Designing a minibinder for a deazaflavin-dependent oxidoreductase

The target is a nitroreductase family deazaflavin-dependent oxidoreductase from Micromonosporaceae.

Target sequence: MTATDETRQALERQRTIEITTTGRRSGQPRRTETWRYRAGGRYWLTGSPGSRDWYANVLAHPEFTLHLADQDFQARARPVTDPDERALVFGEIVLTLDWAESLESWIAGSPLVEIELLG

Starting binder: QSEEAAKKKLYSLFGKKLVRILKKAFKTKGALADGFIQALVENKGLSEEEAAIMVADLASDEEDLQ

Structure prediction before any mutation:
Amino acid sequence: MTATDETRQALERQRTIEITTTGRRSGQPRRTETWRYRAGGRYWLTGSPGSRDWYANVLAHPEFTLHLADQDFQARARPVTDPDERALVFGEIVLTLDWAESLESWIAGSPLVEIELLG
Amino acid sequence: QSEEAAKKKLYSLFGKKLVRILKKAFKTKGALADGFIQALVENKGLSEEEAAIMVADLASDEEDLQ
Repeated sequence: MTATDETRQALERQRTIEITTTGRRSGQPRRTETWRYRAGGRYWLTGSPGSRDWYANVLAHPEFTLHLADQDFQARARPVTDPDERALVFGEIVLTLDWAESLESWIAGSPLVEIELLG
Repeated sequence: QSEEAAKKKLYSLFGKKLVRILKKAFKTKGALADGFIQALVENKGLSEEEAAIMVADLASDEEDLQ
């Protein structure tokens, strides 16, 4: 089993994950808990509308570490800024969840990156 | 019958405003629509036929049903 396959299997089993990003100003590792989301056979990071430190960090330094099942995997954040792609991704994410009352605000103002696995 | 039920469920899942936003997005990013059928089947209990009808409605140029 390859490292990428192992990462995908871990991501399938864990909604709550930890990531380590590079601090935008300090350059120091910053570890935080977040949720991974699924859409289109791919994995995403997002959060409610507004500022997020992890998002600012990955915009400045897109490589980050996924901490899954006591293993570390390297990843790269691909920001999703195109409004149509955002709408489709969030629309599909909502189908995996039972709460969608704020979908319009998430499409308009939430951070959204695809998790690209570095293999 | 199954077509009408699938359309009703689409508006129940998203509401009229979000359906409009999604229709616009499907016109420009249709390649990303392939995952919607699968997500509807896996997560919302639709048959493949029902999901395909719903996605076809989202991808259509038809704006209104009277």

Every structure and outcome here is computed, with nothing measured at the bench.

Q: Binder L32 rests against target E85 and L88, while binder G35 grazes target G40 and E92. What do L32M and G35S do?

A: They are expected to enhance affinity, and this design becomes the template, the basis for further changes. The methionine reaches target A39, L88, V89 and E92, and the serine meets target G40 and hydrogen-bonds to E92. Longer reach, the new hydroxyl or both may help.

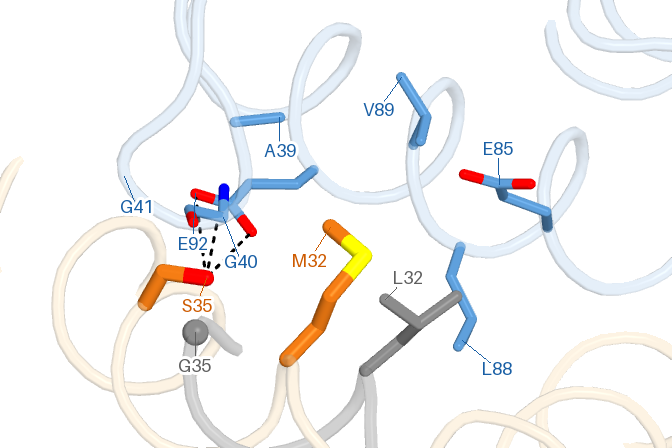
L32M and G35S near target G40, L88, V89 and E92, with old side chains gray, new ones orange and target residues blue. In every panel, a dashed line is a polar contact in that particular model; the text follows the consensus of the predictions, so the two can differ.

Q: What if those positions change again, to M32W and S35H, along with L40V and N43Q, both at contacts with target L95?

A: Predicted affinity hardly moves, so the template stays. Tryptophan adds target G40 and W44, but histidine lacks the hydrogen bond and valine only skims target L95. Gains and losses may cancel.

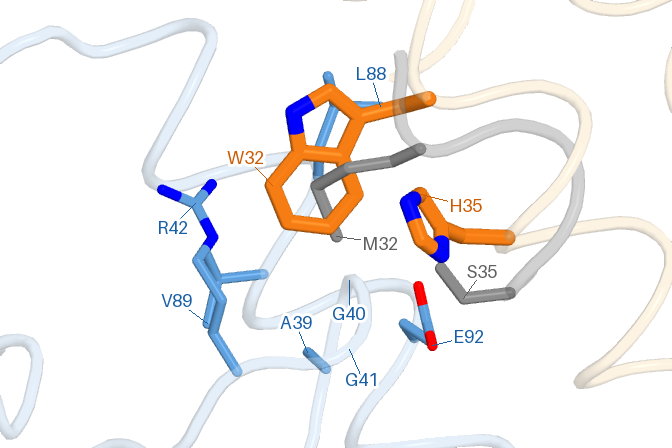
M32W and S35H beside target A39, G40, V89 and E92.

Q: Binder L18 touches target L103 and E104, and binder S35 bonds to target E92. How do L18S and S35R fare?

A: The calculation favors them, and both are kept. Serine still touches target L103. Arginine forms a salt bridge with target E92, perhaps offsetting repulsion from target R42 and a lost bridge between binder K17 and target E104.

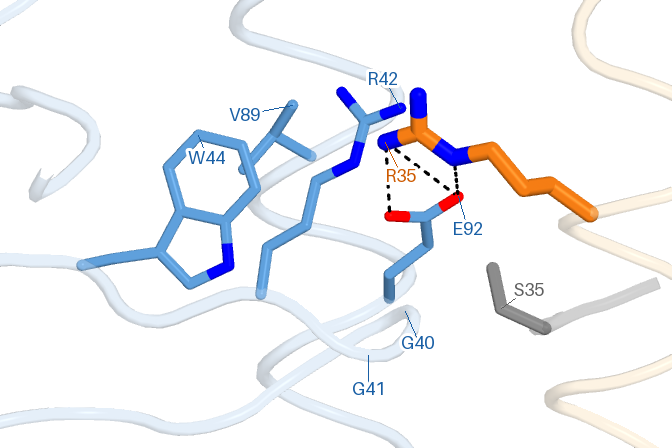
S35R among target G40, R42 and E92.

Q: Binder K29 pairs with target D82 and lies against D84, E85 and L88, while binder K44 touches target L95. What about the loop changes K29N and K44F?

A: They are predicted to be very harmful and are dropped. The binder cannot be placed reliably, leaving no contacts to explain why.

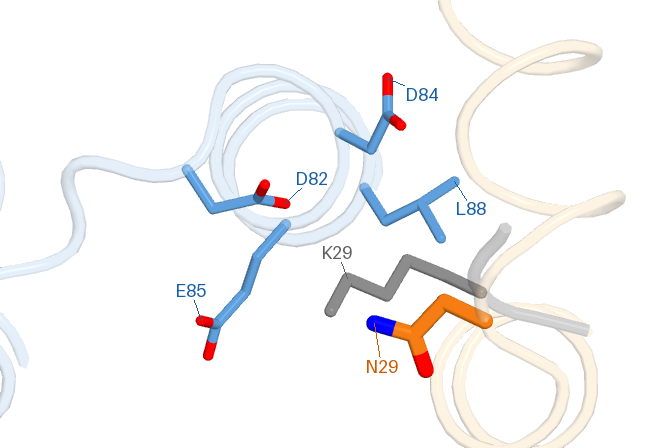
K29N overlaid on the template's position, near target D82, D84, E85 and L88.

Q: Binder F14 covers target G91, V94, L95 and L103, and binder A25 sits against target D84 and L88. What follows from F14I and A25Y?

A: Expected affinity falls sharply, and the template stands. No dependable binding arrangement emerges. Isoleucine may cover the hydrophobic patch poorly, or tyrosine may crowd a space that fits alanine.

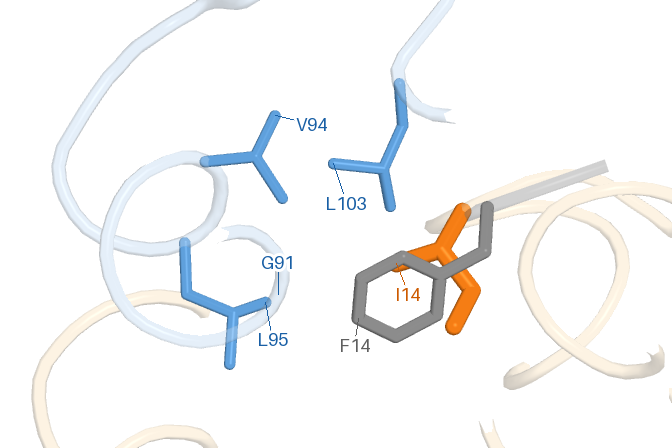
F14I overlaid on the template's position, near target G91, V94, L95 and L103.

Q: What about F14L at that same patch, together with L22F, where the leucine touches target A87 and L88?

A: The pair is strongly disfavored by the calculation and is set aside. The new phenylalanine reaches target A87, G91, L103 and I107, but binder L14 only brushes the target, and binder A25 and F26 lose target L88. A ring at 22 apparently cannot replace the one at 14, and may disturb its neighbors.

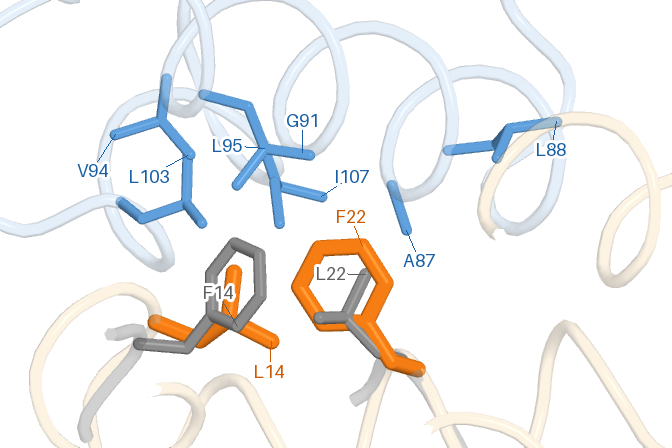
L22F and F14L facing target A87, L88, V94, L103 and I107.

Q: Binder K29 and R35 form salt bridges with target D82 and E92, respectively. What happens with K29H and R35S?

A: This is predicted to be helpful, and both enter the template. Histidine stays against target D84, E85 and L88 without the bridge, and serine regains target G40 and its hydrogen bond to E92. Neither bridge seems essential, and removing a positive charge near target R42 may help.

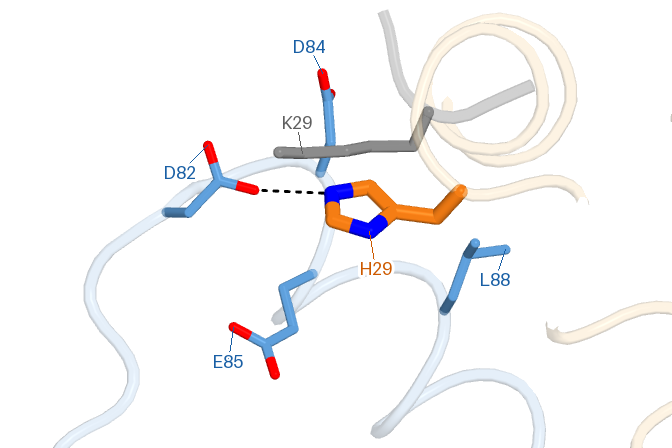
K29H beside target D82, D84, E85 and L88.

Q: Binder S18 touches target L103, H29 meets target D84, E85 and L88, N43 meets target L95 and T96, and D57 has no stable partner. How do S18K, H29N, N43Y and D57L do?

A: They are expected to reduce affinity greatly, and none is kept. Tyrosine adds a hydrogen bond to target R38, but asparagine holds only target L88, and binder F14 and L22 each lose some packing. Those losses may be responsible, though no single change can be blamed.

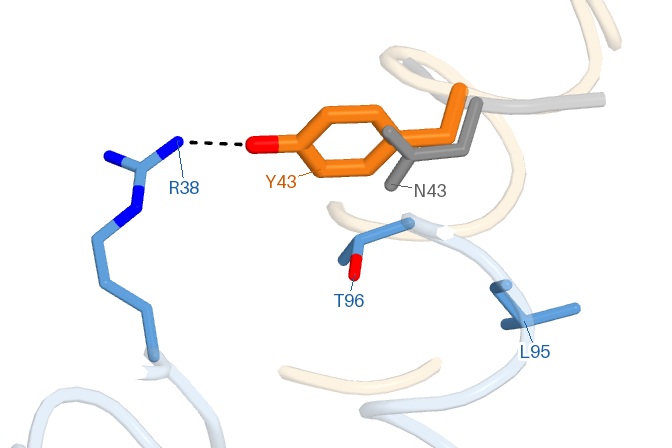
N43Y near target R38, L95 and T96.

Q: Neither A33 nor A52 of the binder consistently touches the target. What do A33R and A52E do?

A: They are predicted to be harmless but bring no gain, so the template stays. Both new side chains also remain off the interface, which probably explains it.

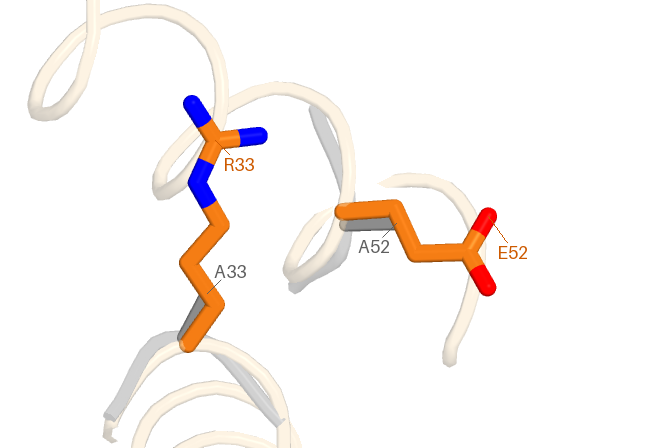
A33R and A52E, with no target residue near enough to draw.

Q: Binder F36 lies over target G91, E92 and L95, and binder A39 touches target E92. What comes of F36N and A39V?

A: The calculation strongly disfavors them, and they are discarded. The binder's placement becomes uncertain. Glycine leaves a hollow on a helix, and asparagine may fail to cover the one at target G91 as the ring does. Valine's extra bulk could also matter.

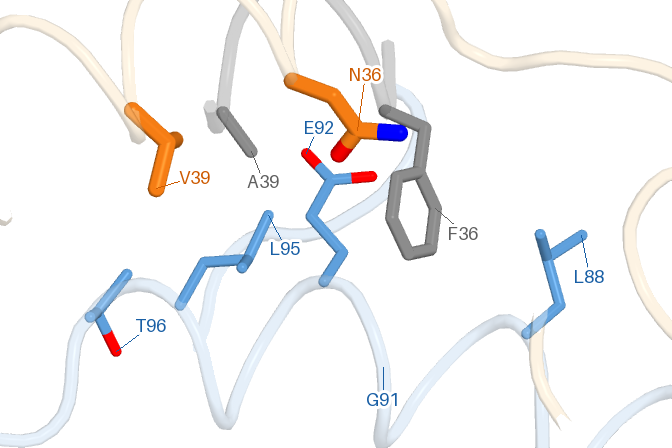
F36N and A39V near target G91, E92 and L95.

Q: What if that ring changes through F36K, while M32P replaces the methionine touching target L88 and V89?

A: A large loss of affinity is predicted, so the template holds. Lysine bridges to target E92 and touches L95, but proline makes no lasting contact and the binder shifts. Proline may distort the third helix, and a charge pair may be a poor substitute for aromatic packing.

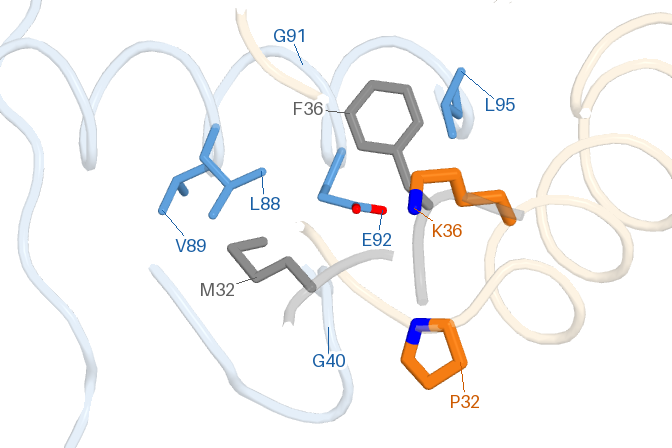
F36K and M32P near target L88, V89, E92 and L95.

Q: Binder A25 and M32 both touch target L88, binder S35 bonds to target E92, and binder A33 has no regular contact. What about A25Y, M32N, A33E and S35G?

A: The set is predicted to be very harmful and is dropped. No trustworthy complex emerges. Crowding at 25 is again a suspect, as are the missing methionine and hydroxyl.

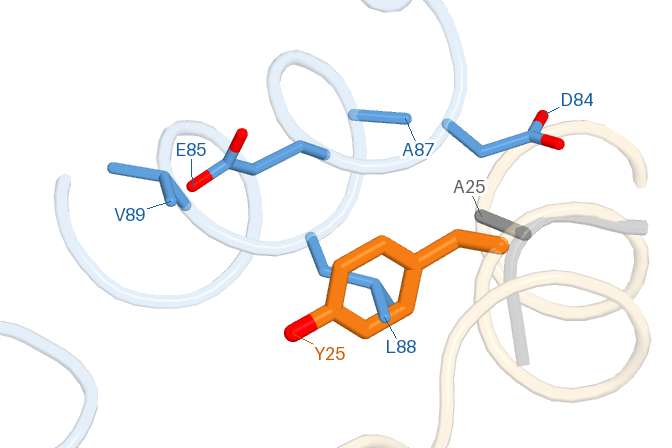
A25Y overlaid on the template's position, near target D84, A87 and L88.

Q: Binder V19 and E49, in the second and fourth helices, make no lasting target contact. How do V19I and E49K fare?

A: The calculation is about indifferent, and the template is unchanged. Neither replacement engages the target, the likely reason.

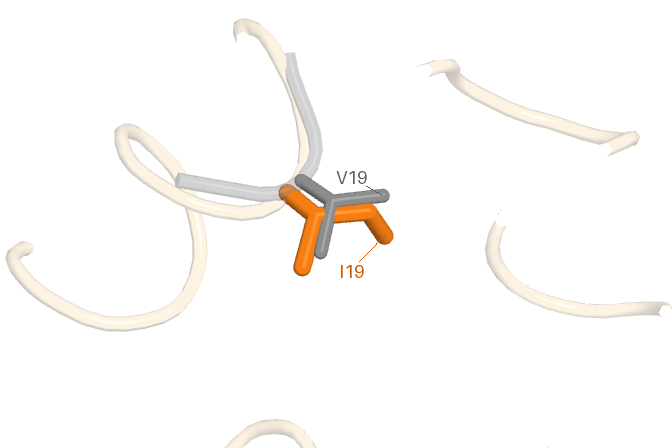
V19I, with no target residue near enough to draw.

Q: Binder F14 now touches target L95 and L103, while binder S12 has no stable partner. What do S12K and F14E do?

A: They are expected to reduce affinity sharply and are not kept. Lysine stays off the target, and glutamate only grazes target L95. A charged group probably suits this oily patch poorly.

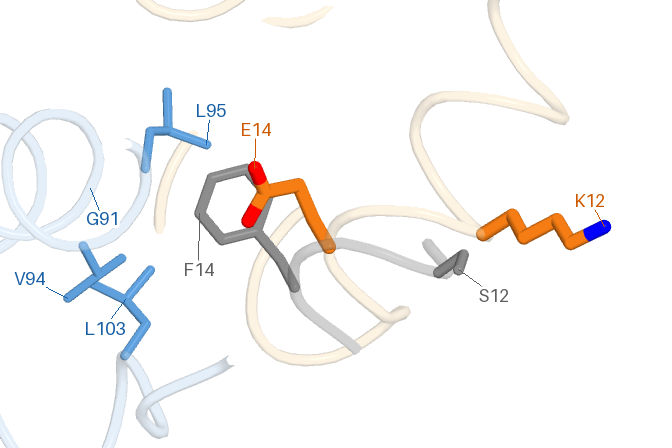
F14E and S12K, with target G91, V94, L95 and L103.

Q: What happens with E4L, L13I, L46A and D57Y, all at binder positions lacking consistent target contact?

A: They are favored by the calculation and join the template. Only isoleucine reaches the target, brushing its L95. Elsewhere, binder M32 gains target A39, binder S35 bonds to the backbone of target G40, and binder A39 gains target L95. The helices may settle differently, but the contacts do not reveal which change matters.

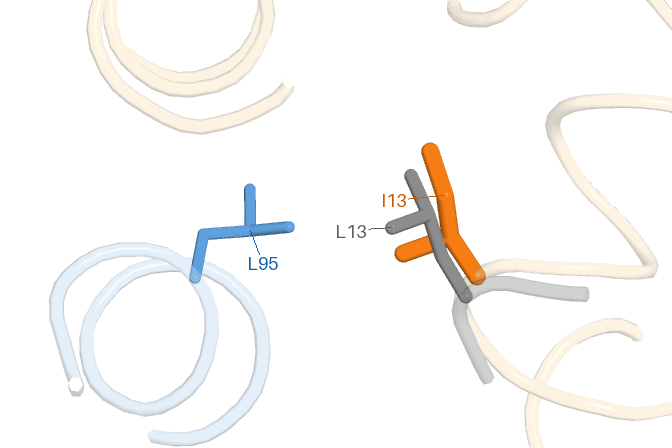
L13I beside target L95.

Q: Binder S35 bonds to target G40 and E92, and binder L40 leans on target L95. What about S35T and L40F?

A: They are predicted to be roughly neutral, so the template stays. Threonine keeps the bond to target E92 but loses the backbone bond, and phenylalanine still meets target L95. Similar chemistry probably does a similar job.

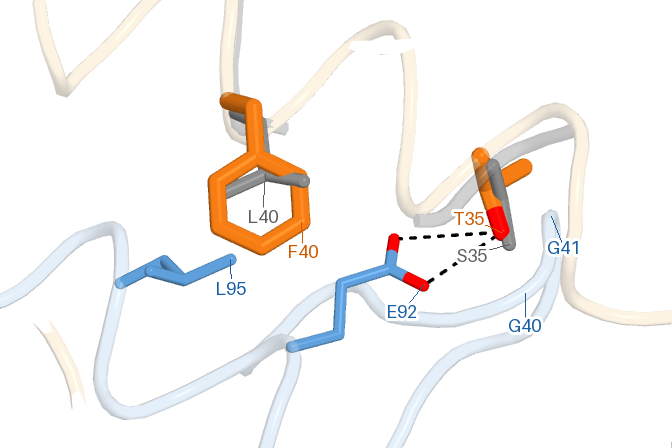
S35T and L40F near target G40, E92 and L95.

The best design carries E4L, L13I, L18S, K29H, L32M, G35S, L46A and D57Y. The calculation favors it far above the start and models its interface with confidence.

Final binder: QSELAAKKKLYSIFGKKSVRILKKAFKTHGAMADSFIQALVENKGASEEEAAIMVAYLASDEEDLQ

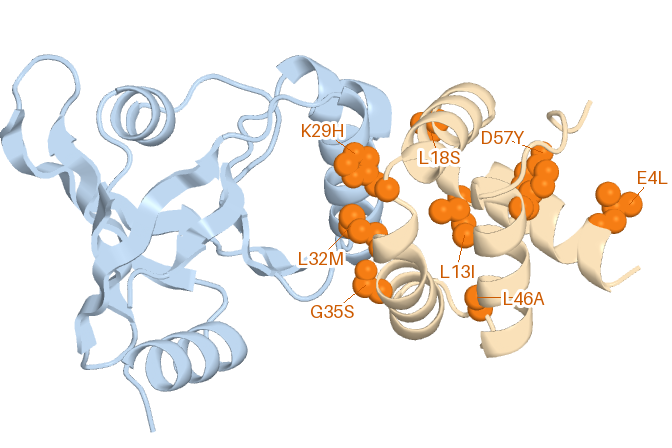
The final complex, with the target pale blue, the binder pale orange and side chains that differ from the start as orange spheres.

The predictions favor a binder that covers the target helix running from D84 to T96, especially its L88, G91 and L95, and reaches across to target L103. On the binder, that means phenylalanines at 14 and 36, leucine at 22, a small alanine at 25 and a flexible, hydrophobic methionine at 32. Every trial replacing F14, A25 or F36 fares far worse, though always with other changes alongside.

Around this core, the predictions favor a small hydroxyl side chain at binder 35 for target G40 and E92, and histidine at binder 29, where lysine also serves. Binder K24 and T28 provide polar partners for target D84, and binder K17 pairs with target E104. Positions away from the interface appear more tolerant. The disfavored designs suggest avoiding charged or smaller replacements for either ring, bulk at 25, asparagine at 29, and proline or asparagine at 32.